Fitting a nanobody to a cysteine-rich CPCC domain

How does one protein grip a surface that is greasy in some places and polar in others? The target, a cysteine-rich CPCC domain-containing protein from Stappiaceae, offers aromatic and aliphatic side chains alongside charges and backbone groups that give up water only at a cost. A binder must cover the first kind while supplying hydrogen-bond partners for the second.

The target sequence: MNRQTACKCCGYNTIGPEGDDSYEICPVCFWEADPVQNANPEFAGGANVPSPDEARRTFSAIGACEPRFLEQVRMPHFTEFPENN

The starting nanobody: QVQLVESGGGLVQAGGSLRLSCAASGFTDNNQITYWYRQAPGKEREWVAAIGQAPDVRRYADSVKGRFTISRDNAKNTVYLQMNSLKPEDTAVYYCNVHDFLSSGRSEHYWGQGTQVTVSA

Here is the predicted structure of the unmutated complex.
Amino acid sequence: MNRQTACKCCGYNTIGPEGDDSYEICPVCFWEADPVQNANPEFAGGANVPSPDEARRTFSAIGACEPRFLEQVRMPHFTEFPENN
Amino acid sequence: QVQLVESGGGLVQAGGSLRLSCAASGFTDNNQITYWYRQAPGKEREWVAAIGQAPDVRRYADSVKGRFTISRDNAKNTVYLQMNSLKPEDTAVYYCNVHDFLSSGRSEHYWGQGTQVTVSA
């Protein structure tokens, strides 16, 4: 079974096995898996406008990596929790 | 160190109400998202409601909108789920989950042991 990988913004297992450089968009927080941003927590202005650090703070407050995605995100499925991968 | 304790479940007739509590202890920061999930026998655990750190950020599953209200009492470090107009299909074990955002930049996830809600016709 191909194991999902954790989104660097929200931490849920929503990204395919190619992981941090896949450019997939996490359905839970809408973070795009940009390899430069994923490797550099303070790097803003890649595939995502906010840096990973900024995006994590926004997710903790409102449940999306940016306010503009609030109507597009979904809650994590139980299988996407880190302990269930 | 960290503990979540759900309470408030029970047996109630259809149309009735229950209030669930998720009391949290042992957290070092006030940067959490709290979720309620539920699991009926033979079904997958499903999301019900969420409340972010900002108190006005609340989300609900379509199946419970207008009937359930999530709220937070920061002084008691407790999240509530007010469940009104209960239906037999709301019968499930209800779990709270806390996604804790640590100052180190790490996240931790905690589950309670669950509280049973049974809604009779």
């Amino acid at each position: 079974m191909n194991r999902q990988t954790a989104c660097k913004c929200c931490g849920y297992n929503t990204i395919g096995p190619e992981g941090d450089d896949s450019y997939e968009i996490c359905p839970v927080c809408f973070w795009e898996a940009d390899p430069v941003q994923n490797a550099n927590p303070e790097f803003a202005g890649g595939a995502n406008v906010p840096s990973p650090d900024e995006a994590r703070r926004t997710f903790s407050a409102i449940g999306a990596c940016e306010p503009r995605f609030l109507e597009q995100v979904r809650m994590p499925h139980f299988t996407e929790f880190p302990e269930n991968n | 160190q960290v503990q979540l304790v759900e309470s408030g479940g029970g047996l109630v007739q259809a149309g009735g109400s229950l209030r669930l509590s998720c009391a949290a202890s042992g957290f070092t920061d006030n940067n959490q998202i709290t979720y309620w999930y539920r699991q009926a026998p033979g079904k997958e655990r499903e999301w019900v409601a969420a409340i972010g750190q900002a108190p006005d950020v609340r989300r609900y599953a379509d199946s419970v909108k207008g009937r359930f209200t999530i709220s937070r009492d920061n002084a008691k470090n407790t999240v509530y789920l007010q469940m009104n107009s209960l239906k037999p299909e709301d019968t499930a074990v209800y779990y709270c989950n806390v996604h804790d955002f640590l100052s180190s930049g790490r996240s931790e996830h905690y589950w309670g042991q669950g509280t049973q809600v049974t809604v009779s016709a």

Residues are numbered sequentially along each chain, not by an antibody scheme. All structures and binding effects here are computed, and none is measured in a laboratory. Each mutant carries one substitution in the binder and is compared with the working design, the best so far.

Ser107, in the binder's CDR3 loop, has no steady contact with the target. Is Ser107→Thr affinity-enhancing, affinity-reducing or neutral? It is predicted to be strongly reducing. The mutant finds no reliable binding position, which the contacts do not explain.

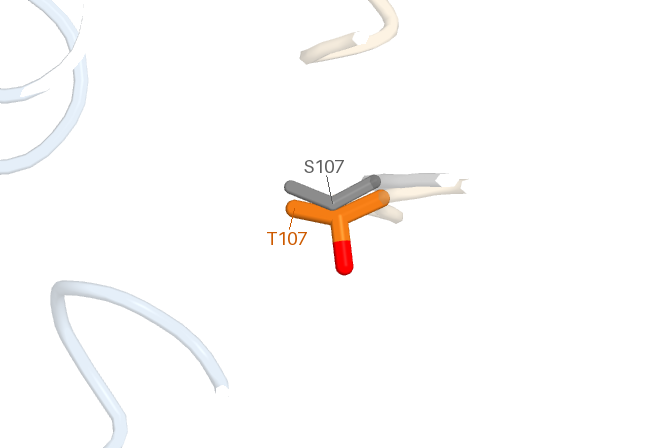
Ser107→Thr, with no target residue near enough to draw; close-ups show the old side chain in gray, the new in orange and target residues in blue. Here and below, any dashes link polar atoms that lie close in one sampled model; the text counts only contacts that most of the models share.

Asn97, at the base of CDR3, rests against the target's Phe81. Does Asn97→Pro retain, exceed or fall short of the working design's binding? It falls far short in the prediction, with no trustworthy complex. Proline restricts the backbone and lacks an amide hydrogen, so it may distort the loop's foundation.

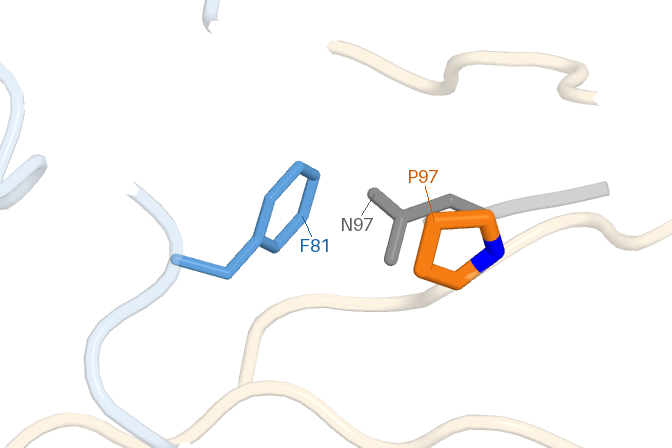
Asn97→Pro beside target Phe81.

Val57, in CDR2, touches only the target's Ile62. Is it true that Val57→His weakens binding? No, predicted binding strengthens. Histidine lies against target Ala61, Ile62 and Gly63 and hydrogen-bonds to the backbone of the first two, so a ring seems to cover this patch better. The mutant becomes the working design.

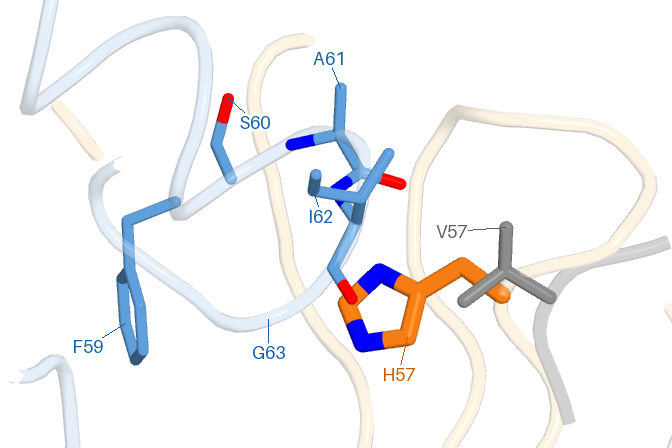
Val57→His with target residues Phe59 through Gly63.

Back at the binder's Asn97, against target Phe81, what does Asn97→Gly do to affinity? It leaves the predicted affinity about where it was. Glycine makes no steady contact, but the binder's Tyr35 now meets Phe81, which may compensate. Asparagine stays.

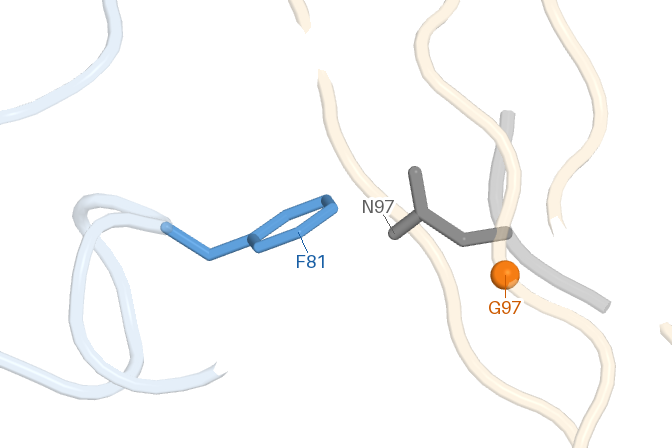
Asn97→Gly beside target Phe81.

Gly105, in CDR3, only grazes the target's Arg56. How does Gly105→Tyr change binding? It boosts predicted binding. Tyrosine settles against target Lys8, Asn38, Pro41 and Pro52 and hydrogen-bonds to the backbone of Gln37, Asn38 and Asn40. Nearby, the binder's Ser103 bonds to target Arg56, and its Ser104 engages Pro41 and Asp53. A ring with a polar tip appears to suit this mixed surface and anchor the loop. The substitution is carried forward.

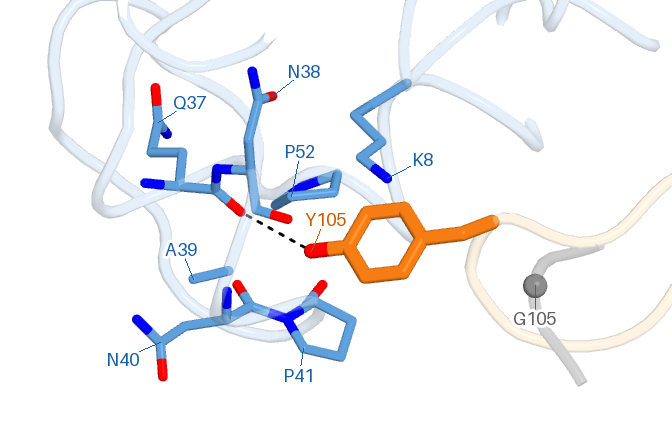
Gly105→Tyr with target Lys8, Gln37 through Pro41, and Pro52.

The binder's His57 now lies against target Ala61 and Ile62, with a hydrogen bond to the Ala61 backbone. Does His57→Tyr enhance affinity, reduce it or neither? It greatly enhances the computed affinity. The hydrogen bond goes, but tyrosine spans target Ala61, Ile62, Gly63 and Met75, and the binder's Gln53 closes on target Ser60. Covering this largely nonpolar patch seems worth more than the bond. This is the new working design.

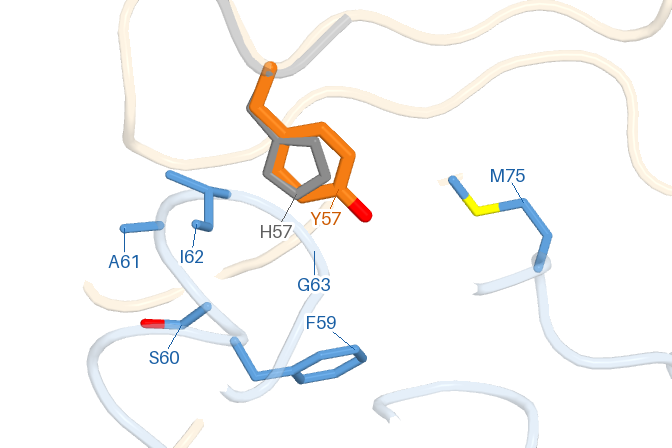
His57→Tyr with target Phe59 through Gly63 and Met75.

His99, in CDR3, both rests on and hydrogen-bonds to the target's Tyr12. Does His99→Arg match, beat or trail the working design? It roughly matches it in predicted binding. Arginine preserves both interactions and adds a bond to the target's Cys10 backbone, but the binder's Ile33 loses its hold on target Phe59 and Ser60. Gains and losses may cancel, and histidine stays.

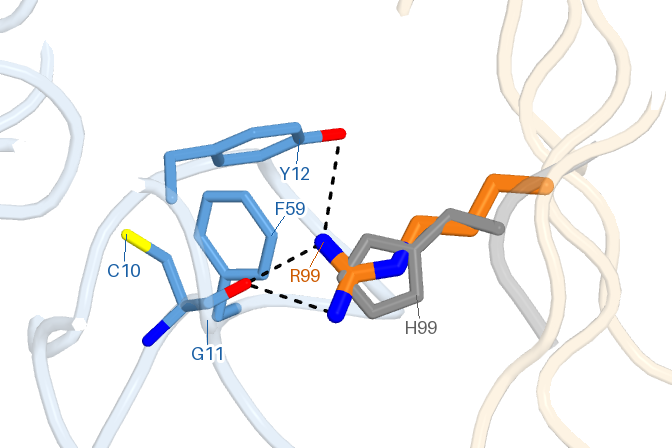
His99→Arg with target Cys10, Gly11, Tyr12 and Phe59.

In the working design, the binder's Ser107 now hydrogen-bonds to target Arg56. In this setting, is it true that Ser107→Thr makes a weaker binder? Yes, it is predicted to be weaker. Threonine hardly reaches Arg56, and the binder's Ser104 and Tyr105 each lose some packing. The added methyl group may disturb the loop's shape.

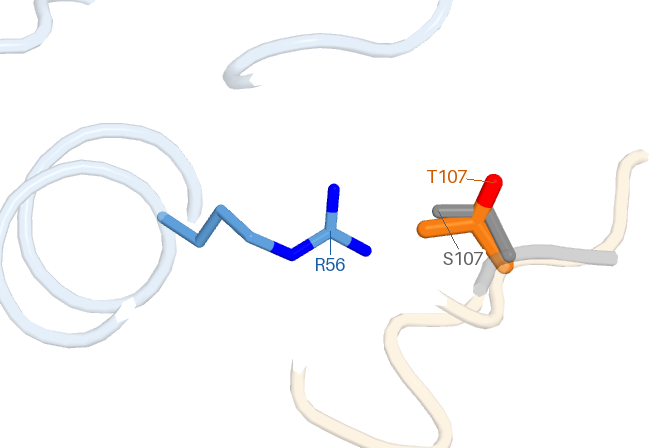
Ser107→Thr beside target Arg56.

The binder's Tyr57 covers target Ala61, Ile62, Gly63 and Met75. What does Tyr57→Val, restoring the original residue, do to affinity? It sharply reduces the predicted affinity. Valine reaches only Ile62, and the binder's Gln53 stops packing against target Ser60 and Ala61. The ring probably helps seat its CDR2 neighbours too.

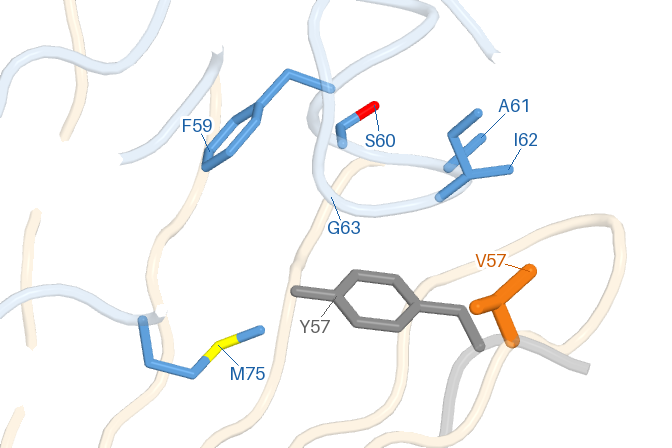
Tyr57→Val with target Phe59 through Gly63 and Met75.

Ser104, in CDR3, touches the target's Pro41 and hydrogen-bonds to its Asp53. How does Ser104→Pro alter binding? It erodes modelled binding. Proline touches both residues and bonds through its backbone to target Arg56, but has no hydroxyl to offer Asp53. The binder's Tyr105 also slips off target Pro52. Extra packing apparently cannot replace the bond to the acid.

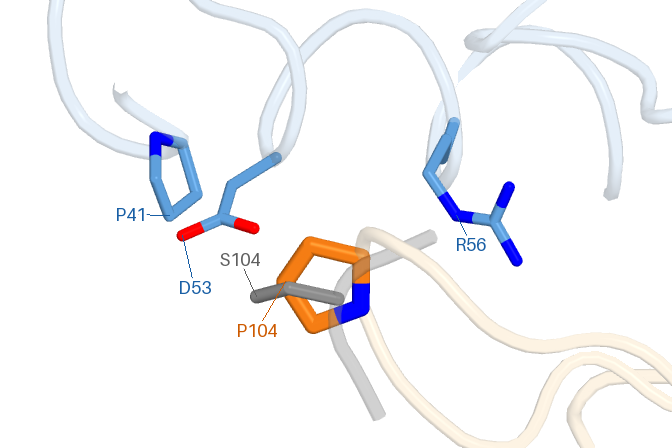
Ser104→Pro with target Pro41, Asp53 and Arg56.

The binder's His99 still packs and bonds with target Tyr12. Is His99→Leu enhancing, reducing or neutral for affinity? It is strongly reducing, by prediction. Leucine keeps the packing without the hydrogen bond, and the binder's Ser107 lets go of target Arg56. Since arginine is tolerated, this position likely needs a polar partner for Tyr12.

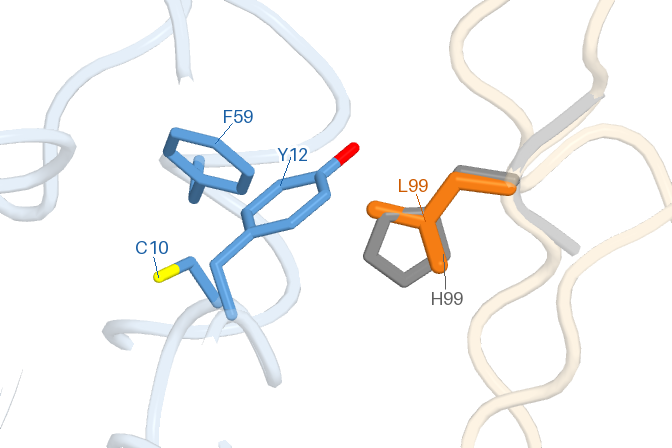
His99→Leu with target Cys10, Tyr12 and Phe59.

Ile33, in CDR1, sits against the target's Phe59 and Ser60. Does Ile33→Val retain, exceed or fall short of the present binding? It is expected to fall short. One carbon smaller, valine touches Ser60 but misses Phe59, and the binder's Ser104 loses its bond to target Asp53. Isoleucine's extra reach seems to matter.

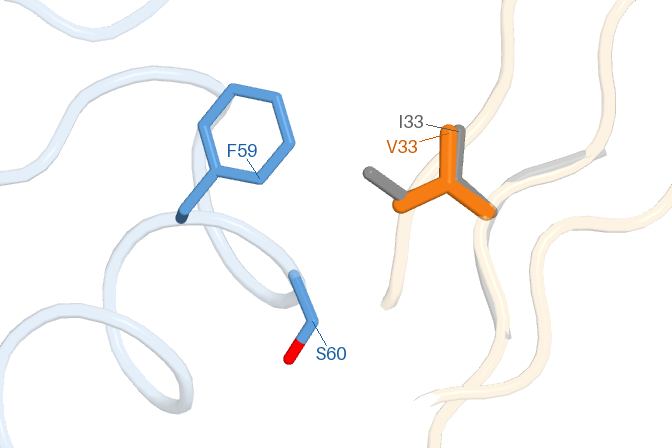
Ile33→Val with target Phe59 and Ser60.

The binder's Asn97 remains against target Phe81. Is it true that Asn97→Ser weakens binding? Yes, predicted binding is weaker. Serine just brushes Phe81, and the binder's Gln53 detaches from target Ser60 and Ala61. Glycine was tolerated in an earlier working design, so lost bulk alone is an unconvincing explanation.

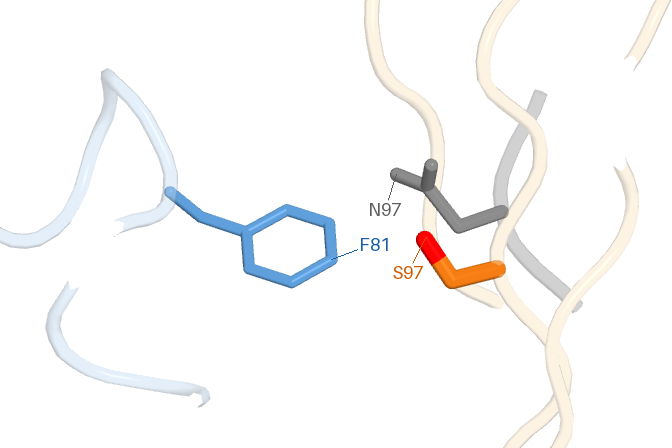
Asn97→Ser beside target Phe81.

Returning to the binder's Ser104, with its contacts to target Pro41 and Asp53, what does Ser104→Asn do to affinity? It lowers the computed affinity. Asparagine holds no steady contact, and the binder's Tyr105 loses its bond to the target's Asn40 backbone. Polarity alone seems insufficient without serine's short reach.

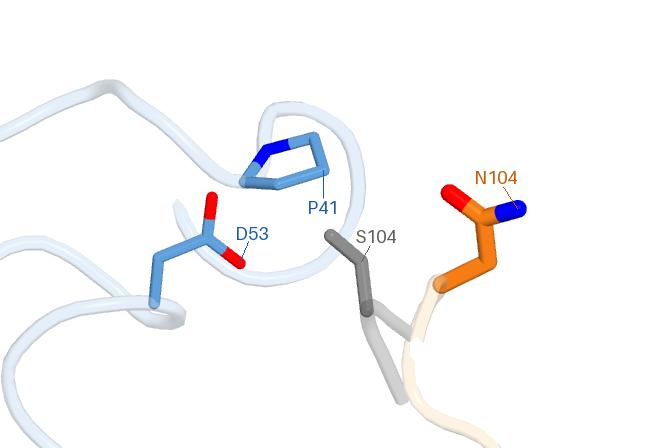
Ser104→Asn with target Pro41 and Asp53.

The binder's Tyr57 stretches from target Ala61, Ile62 and Gly63 across to Met75. How does Tyr57→Trp change binding? It severely erodes predicted binding. Tryptophan keeps most of that packing and bonds to the Ile62 backbone, but leaves Ala61. The binder's Ile33 and Gln53 lose contacts with target Ser60, and its Ala50 parts from Met75. The double ring may be bulky enough to push its neighbours away.

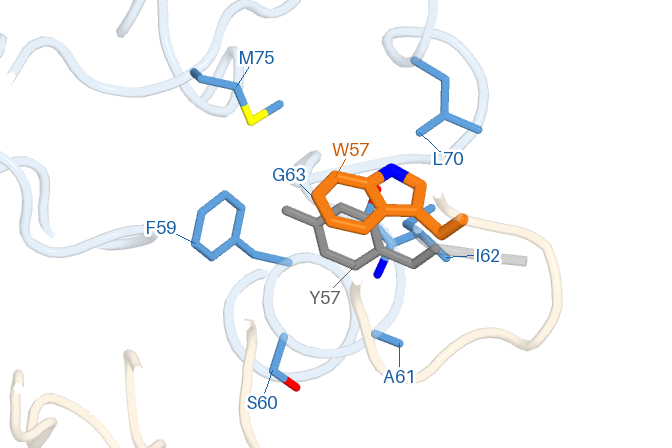
Tyr57→Trp with target Phe59 through Gly63, Leu70 and Met75.

Arg59, in the binder's CDR2, lies against target Met75. Does Arg59→His enhance affinity, reduce it or neither? It greatly reduces the modelled affinity. Histidine still meets Met75, yet the binder's Gln53 comes away from target Ser60 and Ala61. The local contacts do not explain so large a loss, though CDR2 may be seated differently.

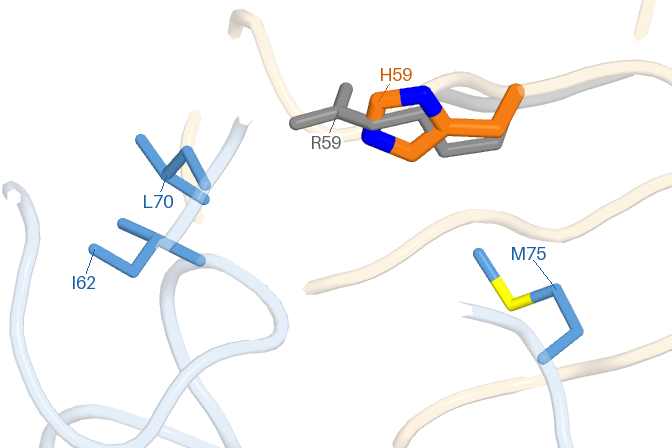
Arg59→His with target Ile62, Leu70 and Met75.

Asn31, in CDR1, hydrogen-bonds to the target's Ser60. Does Asn31→Ile match, beat or trail the working design? It trails in predicted binding. Isoleucine's side chain cannot hydrogen-bond and scarcely touches Ser60, so the polar link probably matters.

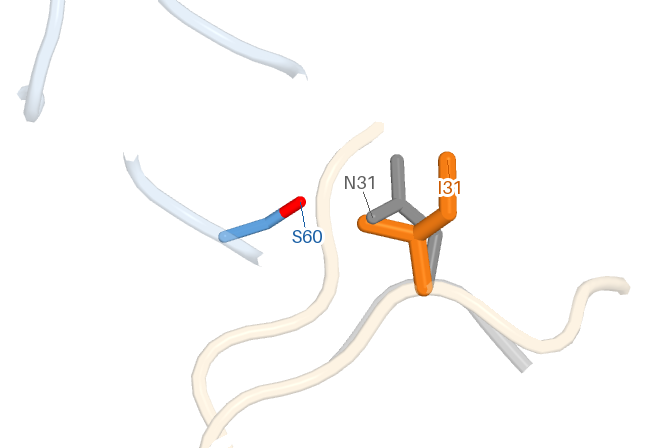
Asn31→Ile beside target Ser60.

The binder's Ser104 still touches target Pro41 and bonds to Asp53. Is it true that Ser104→Tyr makes a weaker binder? Yes, the prediction is weaker binding. Tyrosine leans on Asp53 without bonding to it, and the binder's Tyr105 loses target Asn38. As with proline and asparagine, losing the Asp53 bond and unsettling Tyr105 may be the cost.

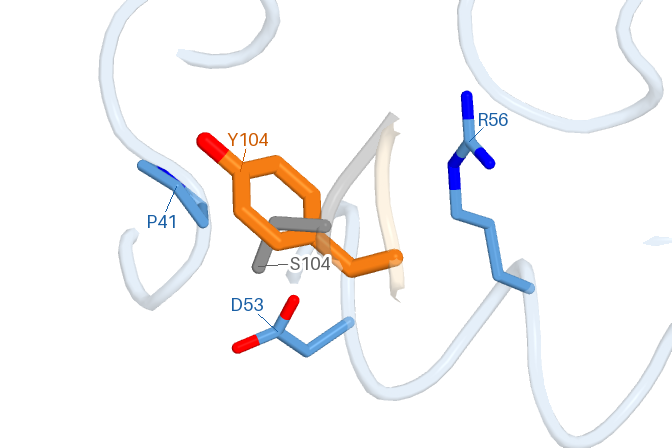
Ser104→Tyr with target Pro41, Asp53 and Arg56.

Leu102, in CDR3, makes only glancing contact with target Arg56. What does Leu102→Trp do to affinity? It cuts the predicted affinity steeply. Tryptophan finds no steady partner, while the binder's Tyr105 loses target Pro52 and its Ser107 loses Arg56. The bulk may reshape the loop without adding any interface.

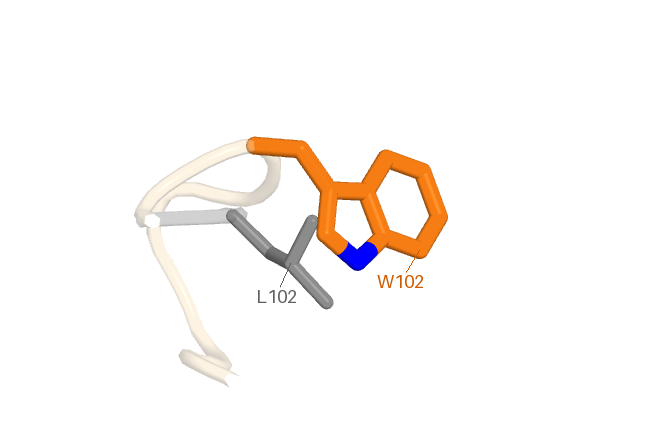
Leu102→Trp, with no target residue near enough to draw.

The best design overall carries Val57→Tyr, reached by way of histidine, and Gly105→Tyr. It is predicted to bind far better than the starting nanobody, with a confidently modelled interface.

Its sequence: QVQLVESGGGLVQAGGSLRLSCAASGFTDNNQITYWYRQAPGKEREWVAAIGQAPDYRRYADSVKGRFTISRDNAKNTVYLQMNSLKPEDTAVYYCNVHDFLSSYRSEHYWGQGTQVTVSA

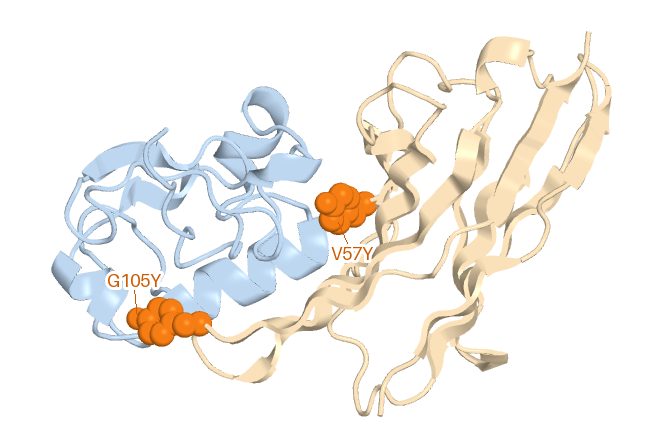
The whole final complex, with the target in pale blue, the binder in pale orange and side chains that differ from the start as orange spheres.

So what does this target want? The predictions favor tyrosine at binder position 57, covering target Ala61 to Gly63 and Met75, and at 105, packing near target Pro41 and Pro52 while bonding to the backbone around Asn38. They favor serines at 104 and 107 for target Asp53 and Arg56, and histidine or arginine at 99 for target Tyr12. Asn31 and Ile33 suit the target's Phe59 and Ser60 patch, and Arg59 is best kept beside Met75. The binder's Tyr35, Tyr37, Trp47 and Trp111 line target Met75, Pro76, Phe78 and Phe81, though their importance is untested.

The predictions disfavor tryptophan at binder positions 57 and 102, proline or serine at 97, valine at 33 or 57, and nonpolar replacements for the hydrogen-bonding side chains at 31, 99 and 104. Even a residue that hardly touches the target deserves care, since it may hold its neighbours in place.